# Mutating a nanobody against a Porphyromonas DUF4348 protein

How can a binder grip a surface where acidic, basic and hydrophobic side chains lie close together? This site on the DUF4348 domain-containing protein from Porphyromonas posed that problem: covering hydrocarbon is favorable, but stripping water from a charge is costly. All structures and binding effects described here were computed, not measured.

Target sequence: MRHFLFFGLFLSILFAACNKNNVEEFDLFMKQFNEDLSFQKSRVIFPLKYEGYDIETDSLMLQEIPEEEWEEVDLSWDPSYKTRETDAYDREIIERKDTTIVHFQGVNNGINLEAVFVCKEGKWFLLHLSDRSM

Starting nanobody: QVQLVESGGGLVQAGGSLRLSCAASGSDFSDAIMGWYRQAPGKQRELVAAINSRGSTLYADSVKGRFTLSRDNAKNTVYLQMNSLKPEDTAVYYCNVERGTDYWGQGTQVTVSS

Here is the predicted structure of the unmutated complex.
């Protein structure tokens, strides 16, 4: 009886935190995230998980970026990025229950960037960045 | 051809109110994000408020609680009600419509005198 009550309370808290009716709209969040750098920093989970190639080892490495080492990012995109002469890329947004993935895929180039956002208590936060560009 | 026509700007005393309108034509923008940016002399253009296709809104911290954004999809129009205006709200206000790409109005001057 005690275990059942504890388990039920835990599920209730988790469900309420990510209920769609109380969640920031991702399109508006991204607009502010890209355009207000103070807001951008406030919506990063530190230490930020970063995946990228290490030049010295030429291998994919996982790092953690602390708040004091944070550097702004620009995840904005419009259709002109897809057809421009150099460094063209497409954008894909993959929406899941508690996460949204923004993926940039190069058009005839090796660009491969990914940002993972998580919903926490109705707000979006950047959890993970990946740069697998070749 | 997409056109955005702003109206409602002008001169007002501090503490006063203005209502900006932006009528869009040349396409149906009910699926777009619509909103307002502003640019004061010597400063970067900044987001003031945006409203998505579902009616959810976003406000800059500096205007939150004073400005109210709404849209009328039947008229393809977005409205910005600006209350409790301050001299620091003085700027050119630009209508923006985002649907894959950004469309911009020509701007309307808002001047708030002390």
């Amino acid at each position: 009886m005690r275990h059942f009550l504890f388990f039920g309370l835990f599920l209730s808290i988790l469900f309420a935190a990510c209920n769609k009716n109380n969640v920031e709209e991702f399109d508006l969040f991204m607009k502010q995230f890209n355009e207000d750098l103070s807001f951008q920093k406030s919506r990063v989970i530190f230490p930020l998980k970063y995946e990228g190639y290490d030049i010295e080892t030429d291998s994919l490495m996982l790092q953690e970026i602390p708040e004091e080492e944070w550097e702004e990012v620009d995840l904005s995109w419009d259709p002109s990025y897809k057809t421009r002469e150099t460094d063209a890329y497409d954008r894909e947004i993959i929406e899941r229950k508690d996460t949204t993935i923004v993926h940039f895929q190069g058009v005839n180039n090796g660009i491969n960037l990914e940002a993972v956002f998580v919903c926490k208590e109705g707000k979006w936060f950047l959890l993970h960045l990946s740069d697998r560009s070749m | 051809q997409v056109q955005l026509v702003e109206s409602g700007g002008g001169l007002v005393q501090a503490g006063g109110s203005l209502r900006l309108s932006c009528a869009a034509s040349g396409s149906d923008f009910s699926d777009a994000i619509m909103g307002w940016y502003r640019q004061a002399p010597g400063k970067q253009r900044e987001l003031v408020a945006a409203i998505n296709s579902r009616g959810s809104t976003l406000y800059a911290d500096s205007v939150k609680g004073r400005f109210t954004l709404s849209r009328d999809n039947a008229k393809n129009t977005v409205y910005l009600q600006m209350n409790s205006l301050k001299p620091e709200d003085t700027a050119v206000y630009y209508c923006n419509v985002e649907r894959g790409t950004d469309y911009w109005g020509q701007g309307t001057q808002v001047t708030v005198s002390s």

Numbering runs sequentially along each chain, without an antibody scheme.

Initially, the nanobody's Ile33 in CDR1 lay against target Asp27, Leu28 and Lys31, while framework Tyr37 hydrogen-bonded to target Lys31 and Glu35. Binder Arg54 formed salt bridges with target Glu25 and Asp27, as did binder Glu98 with Lys31. Each round mutated the best nanobody so far, called the reference, and was judged against it.

## Round 1: N52T and G100M

Asn52 in CDR2 hydrogen-bonded to target Asp27 and touched Leu28; Gly100 in CDR3 grazed target Asp78 and Pro79. Computed binding went down sharply, and no reliable pose emerged. Losing the amide may have mattered, but the mutations were not separated.

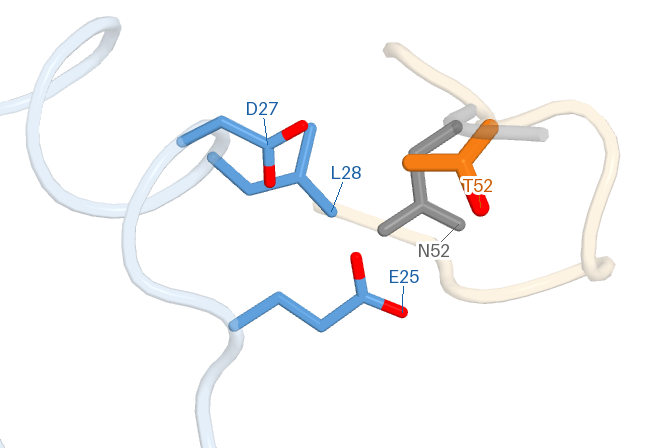
N52T near target Glu25, Asp27 and Leu28, with the old side chain gray, the new one orange and target residues blue. The close-ups each come from a single predicted structure, whose polar contacts are dashed; the description keeps to bonds found in a majority of the models.

## Round 2: D102N

Asp102 in CDR3 had no lasting target contact. With asparagine there, computed binding went up, and this became the reference. Asn102 brushed target Lys31, to which binder Asn96 gained a hydrogen bond, suggesting an indirect benefit through the loop's arrangement.

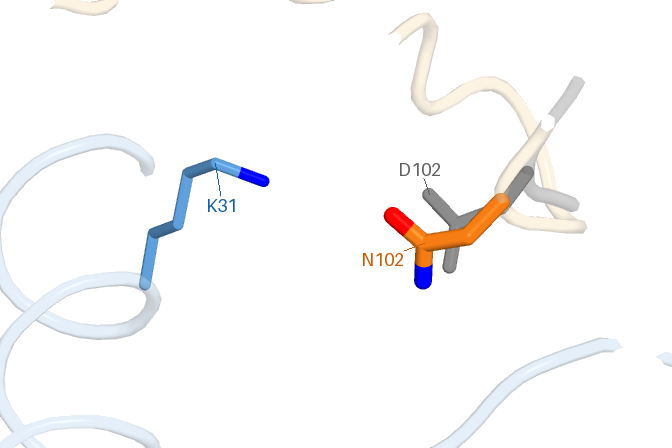
D102N beside target Lys31.

## Round 3: N52D and T57S

In the reference's CDR2, Asn52 hydrogen-bonded to target Glu25 and Asp27, and Thr57 skimmed target Leu28. The pair sent computed binding far down, leaving the pose uncertain. Repulsion between the new aspartate and the target's acids was a plausible contributor.

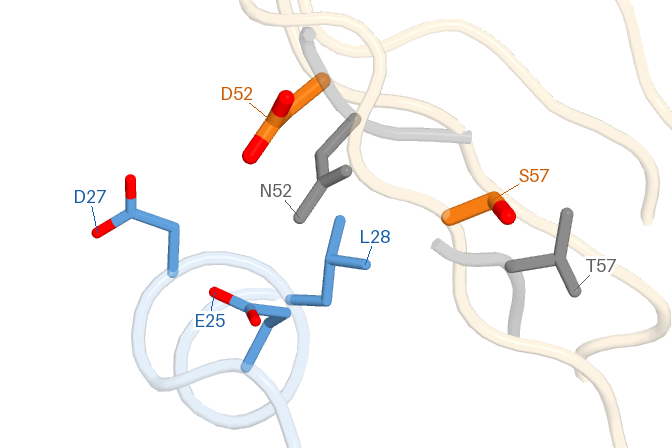
N52D and T57S with target Glu25, Asp27 and Leu28.

## Round 4: N96I and G100E

Asn96 in CDR3 hydrogen-bonded to target Lys31, while binder Gly100 lightly touched target Asp78 and Pro79. Computed binding went down. Ile96 made no steady contact, and Glu100 only grazed the target loop. Lys31 traded packing with binder Ile33 for Leu47. Either the lost hydrogen bond or the acid near Asp78 could have hurt.

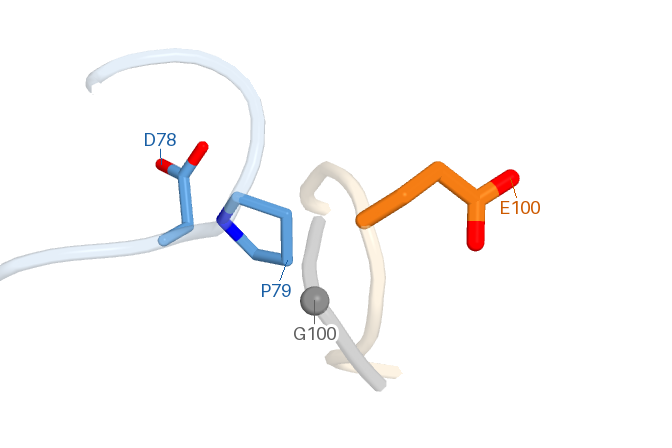
G100E near target Asp78 and Pro79.

## Round 5: N52S

Binder Asn52, hydrogen-bonded to target Glu25 and Asp27, was mutated alone, and computed binding fell. Ser52 kept the Glu25 bond but missed Asp27. Binder Ser56 gained a bond to Glu25, while Ile33 and Leu58 lost packing against target Lys31 and Leu28, respectively. Serine was probably too short to span both acids.

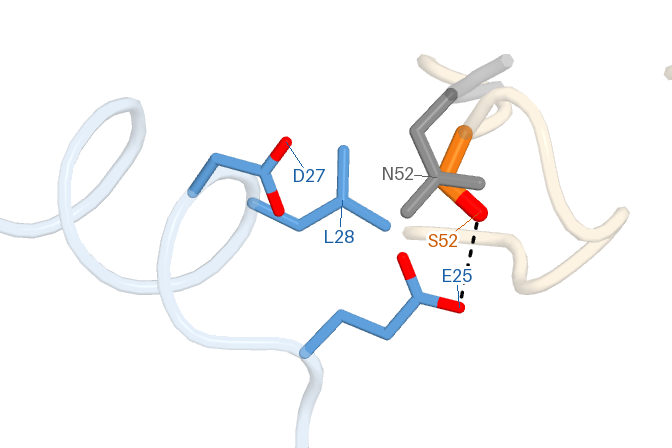
N52S with target Glu25, Asp27 and Leu28.

## Round 6: L58D and G100N

Leu58 in CDR2 rested on target Leu28 and Gln32; binder Gly100 brushed target Asp78 and Pro79. A steep drop in computed binding followed, with no dependable pose. Putting a charge against leucine was likely costly, though G100N may have contributed.

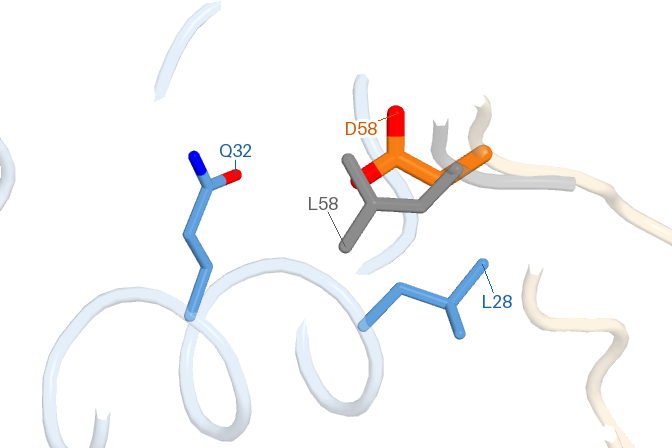
L58D beside target Leu28 and Gln32.

## Round 7: A50I and E98Q

Ala50 in CDR2 touched target Lys31, and Glu98 in CDR3 formed a salt bridge with it. Computed binding rose, and both mutations were carried forward. Ile50 reached target Leu28 as well as Lys31. Binder Gln98 and Asn102 hydrogen-bonded to that lysine, while Tyr37 stopped doing so. Added hydrophobic packing may have outweighed the lost salt bridge.

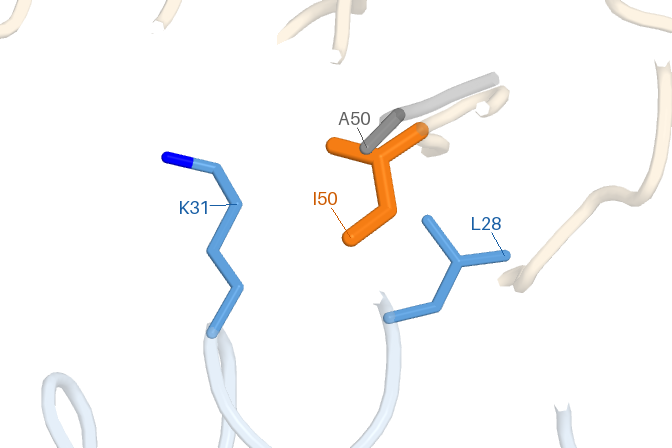
A50I with target Leu28 and Lys31.

## Round 8: L58P and Q98D

Binder Leu58 lay against target Leu28, and binder Gln98 hydrogen-bonded to target Lys31. Computed binding went far down, and the nanobody could not be placed reliably. Proline, which lacks a backbone NH, might have distorted the strand, but this pair alone could not establish that.

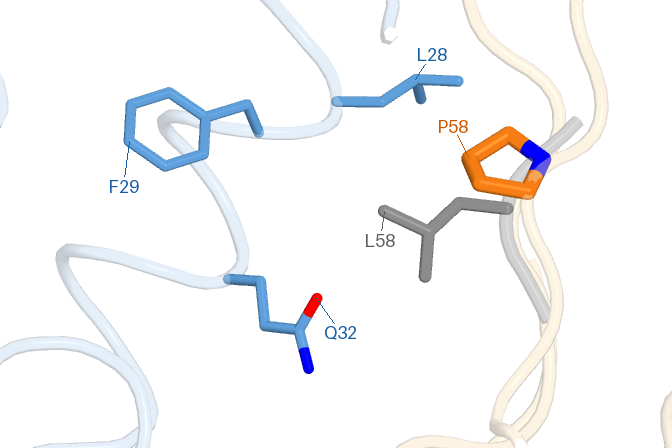
L58P laid onto the earlier design's pose, with target Leu28, Phe29 and Gln32.

## Round 9: I50Q and N52V

Binder Ile50 covered target Leu28 and Lys31, while binder Asn52 hydrogen-bonded to target Asp27. Together the mutations drove computed binding sharply down, without a trustworthy pose. Both plausibly mismatched their surroundings: glutamine brought polarity to a hydrophobic contact, and valine's side chain could not hydrogen-bond.

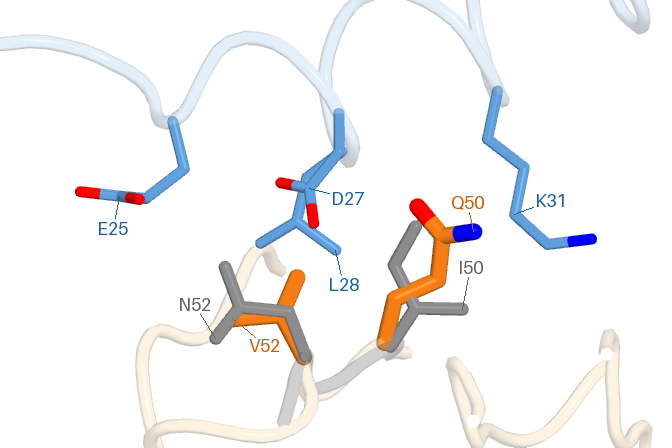
I50Q and N52V laid onto the earlier design's pose, with target Glu25, Asp27, Leu28 and Lys31.

## Round 10: Q98D

Binder Gln98 leaned on target Lys31 and hydrogen-bonded to it. Computed binding went up with aspartate, giving a new reference. Asp98 formed a salt bridge to Lys31, apparently worth more than any repulsion from nearby target Glu35. This pointed to proline as the problem in round 8.

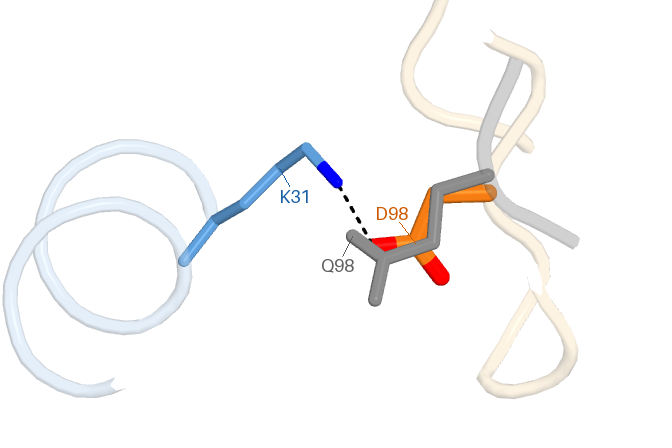
Q98D beside target Lys31.

## Round 11: I33V and D98E

Binder Ile33 contacted target Asp27, Leu28 and Lys31, and binder Asp98 paired with that lysine. Both mutations were conservative, yet computed binding dropped steeply and no convincing pose remained. Because earlier designs had accommodated Glu98, reduced packing at position 33 was a suspect, though glutamate might have fitted its changed neighbors poorly.

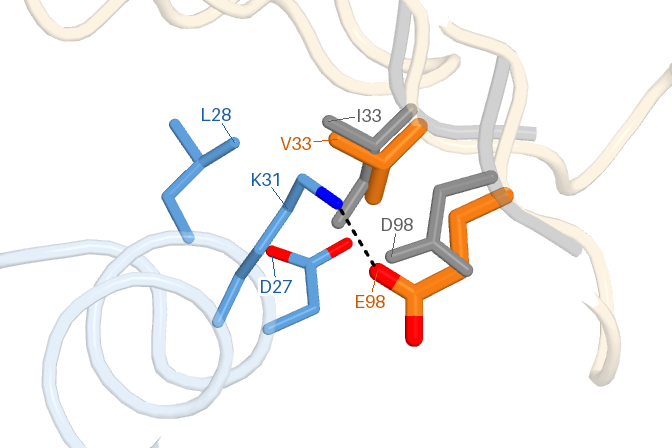
I33V and D98E with target Asp27, Leu28 and Lys31.

## Round 12: I50S

Binder Ile50 spanned target Leu28 and Lys31. Serine alone took computed binding far down. It scarcely reached Leu28, and binder Tyr37 lost its packing on Lys31. The position evidently benefited from hydrophobic bulk, which suits both leucine and the hydrocarbon stem of lysine.

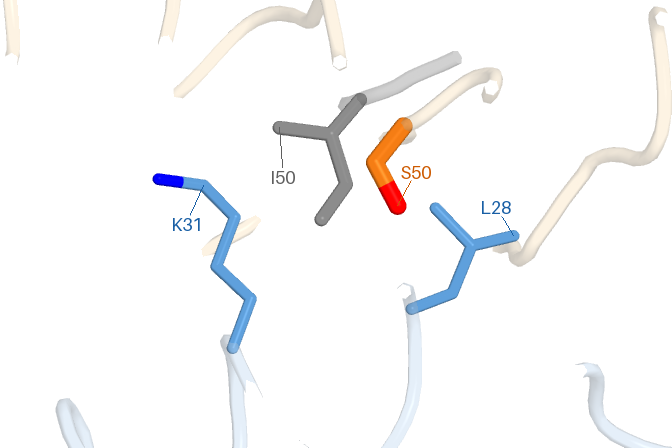
I50S near target Leu28 and Lys31.

## Round 13: L58V and T101Y

Binder Leu58 sat against target Leu28, and Thr101 in CDR3 grazed target Asp78. Computed binding climbed, so both mutations entered the reference. Val58 contacted target Leu28 and Gln32, while Tyr101 lay against Asp78. Either added contact could have explained the gain.

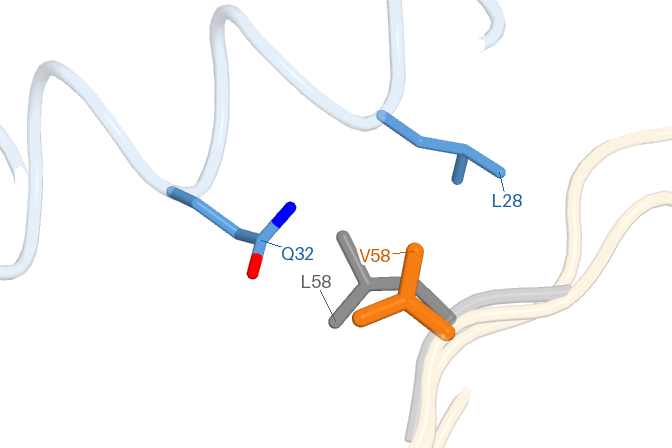
L58V with target Leu28 and Gln32.

## Round 14: D98Q and G100H

Binder Asp98 held its salt bridge to target Lys31; binder Gly100 skimmed target Trp77 and Asp78. Computed binding went down by a large margin, and the pose changed. Gln98 hydrogen-bonded to the target backbone at Tyr53 and Ile55, and His100 to target Gln63 and Glu69. Removing the charge while replacing a flexible glycine may have undermined the original fit.

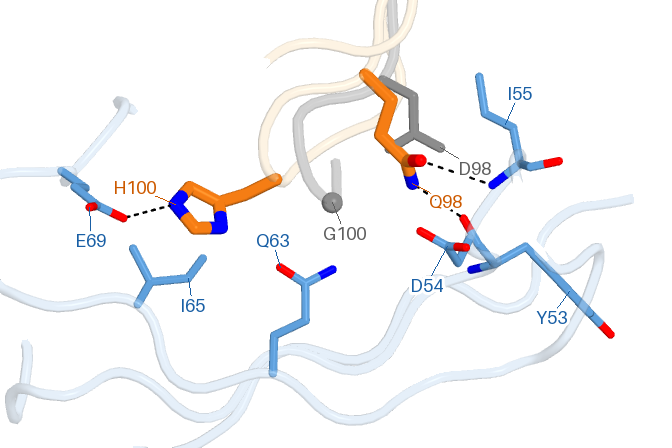
D98Q and G100H, with the old binder laid onto the new pose, near target Tyr53, Asp54, Ile55, Gln63, Ile65 and Glu69.

## Round 15: S56K

Ser56 in CDR2 touched target Glu25. Computed binding stayed about level, and the reference was kept. Lys56 also touched Glu25 but formed no salt bridge, perhaps explaining why the opposite charge brought no gain. Binder Val58 lost its packing on target Gln32.

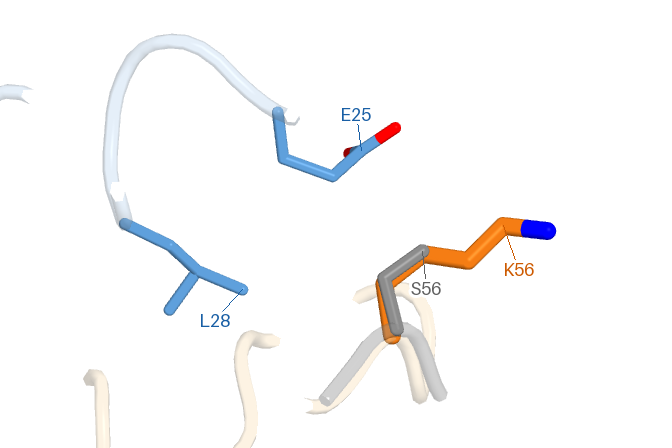
S56K near target Glu25 and Leu28.

## Round 16: I50A and D98W

Binder Ile50 covered target Leu28 and Lys31, and binder Asp98 balanced the lysine's charge. Computed binding declined. Ala50 hardly touched Leu28, Trp98 rested on target Met30 and Lys31, and binder Val58 left target Gln32. Binder Tyr37, Ser56 and Arg99 gained polar contacts with target Lys31, Glu25 and Asp78, respectively, but these seemingly could not repay the lost packing and salt bridge.

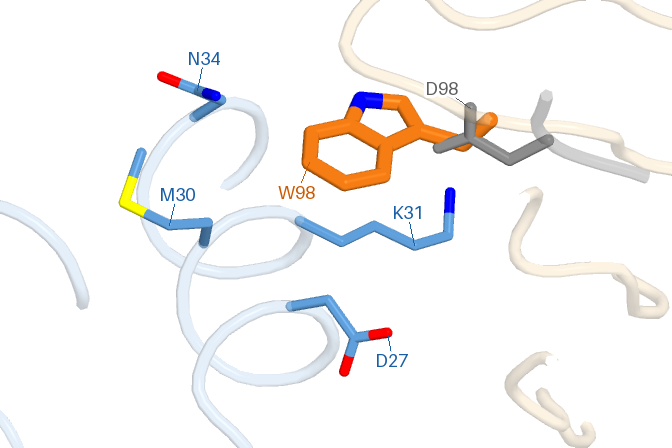
D98W with target Asp27, Met30, Lys31 and Asn34.

## The resulting design: A50I, L58V, E98D, T101Y and D102N

The best design came from round 13. Its computed binding was far above that of the start, and its interface was confidently predicted.

Final nanobody: QVQLVESGGGLVQAGGSLRLSCAASGSDFSDAIMGWYRQAPGKQRELVAIINSRGSTVYADSVKGRFTLSRDNAKNTVYLQMNSLKPEDTAVYYCNVDRGYNYWGQGTQVTVSS

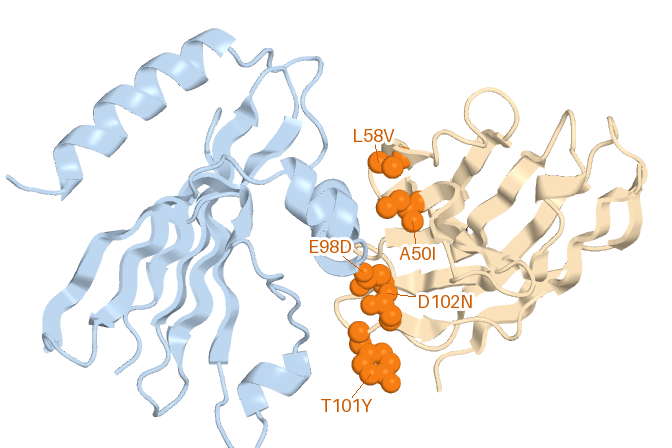
The final complex, with the target pale blue, the binder pale orange and side chains that differ from the start as orange spheres.

## What this target wanted from a binder

The predictions favored hydrophobic cover over target Leu28 and the stem of Lys31. Binder Ile33 and Ile50 supplied it, with an aliphatic residue at position 58 also meeting Leu28. They favored polar partners for the lysine's charged tip too: an aspartate at binder position 98, supported by Asn96 and Asn102.

Target Glu25 and Asp27 were best served by the binder's Asn52 amide, alongside Arg54. Binder Tyr37 met target Glu35, and binder Tyr101 met target Asp78. Arg54 and Tyr37 were never mutated, so their importance remained untested.

The predictions most clearly disfavored serine at binder positions 50 and 52, and proline at 58. Paired mutations also cautioned against acids at 52 or 58, trimming Ile33 and replacing Gly100, although none of those was tested alone.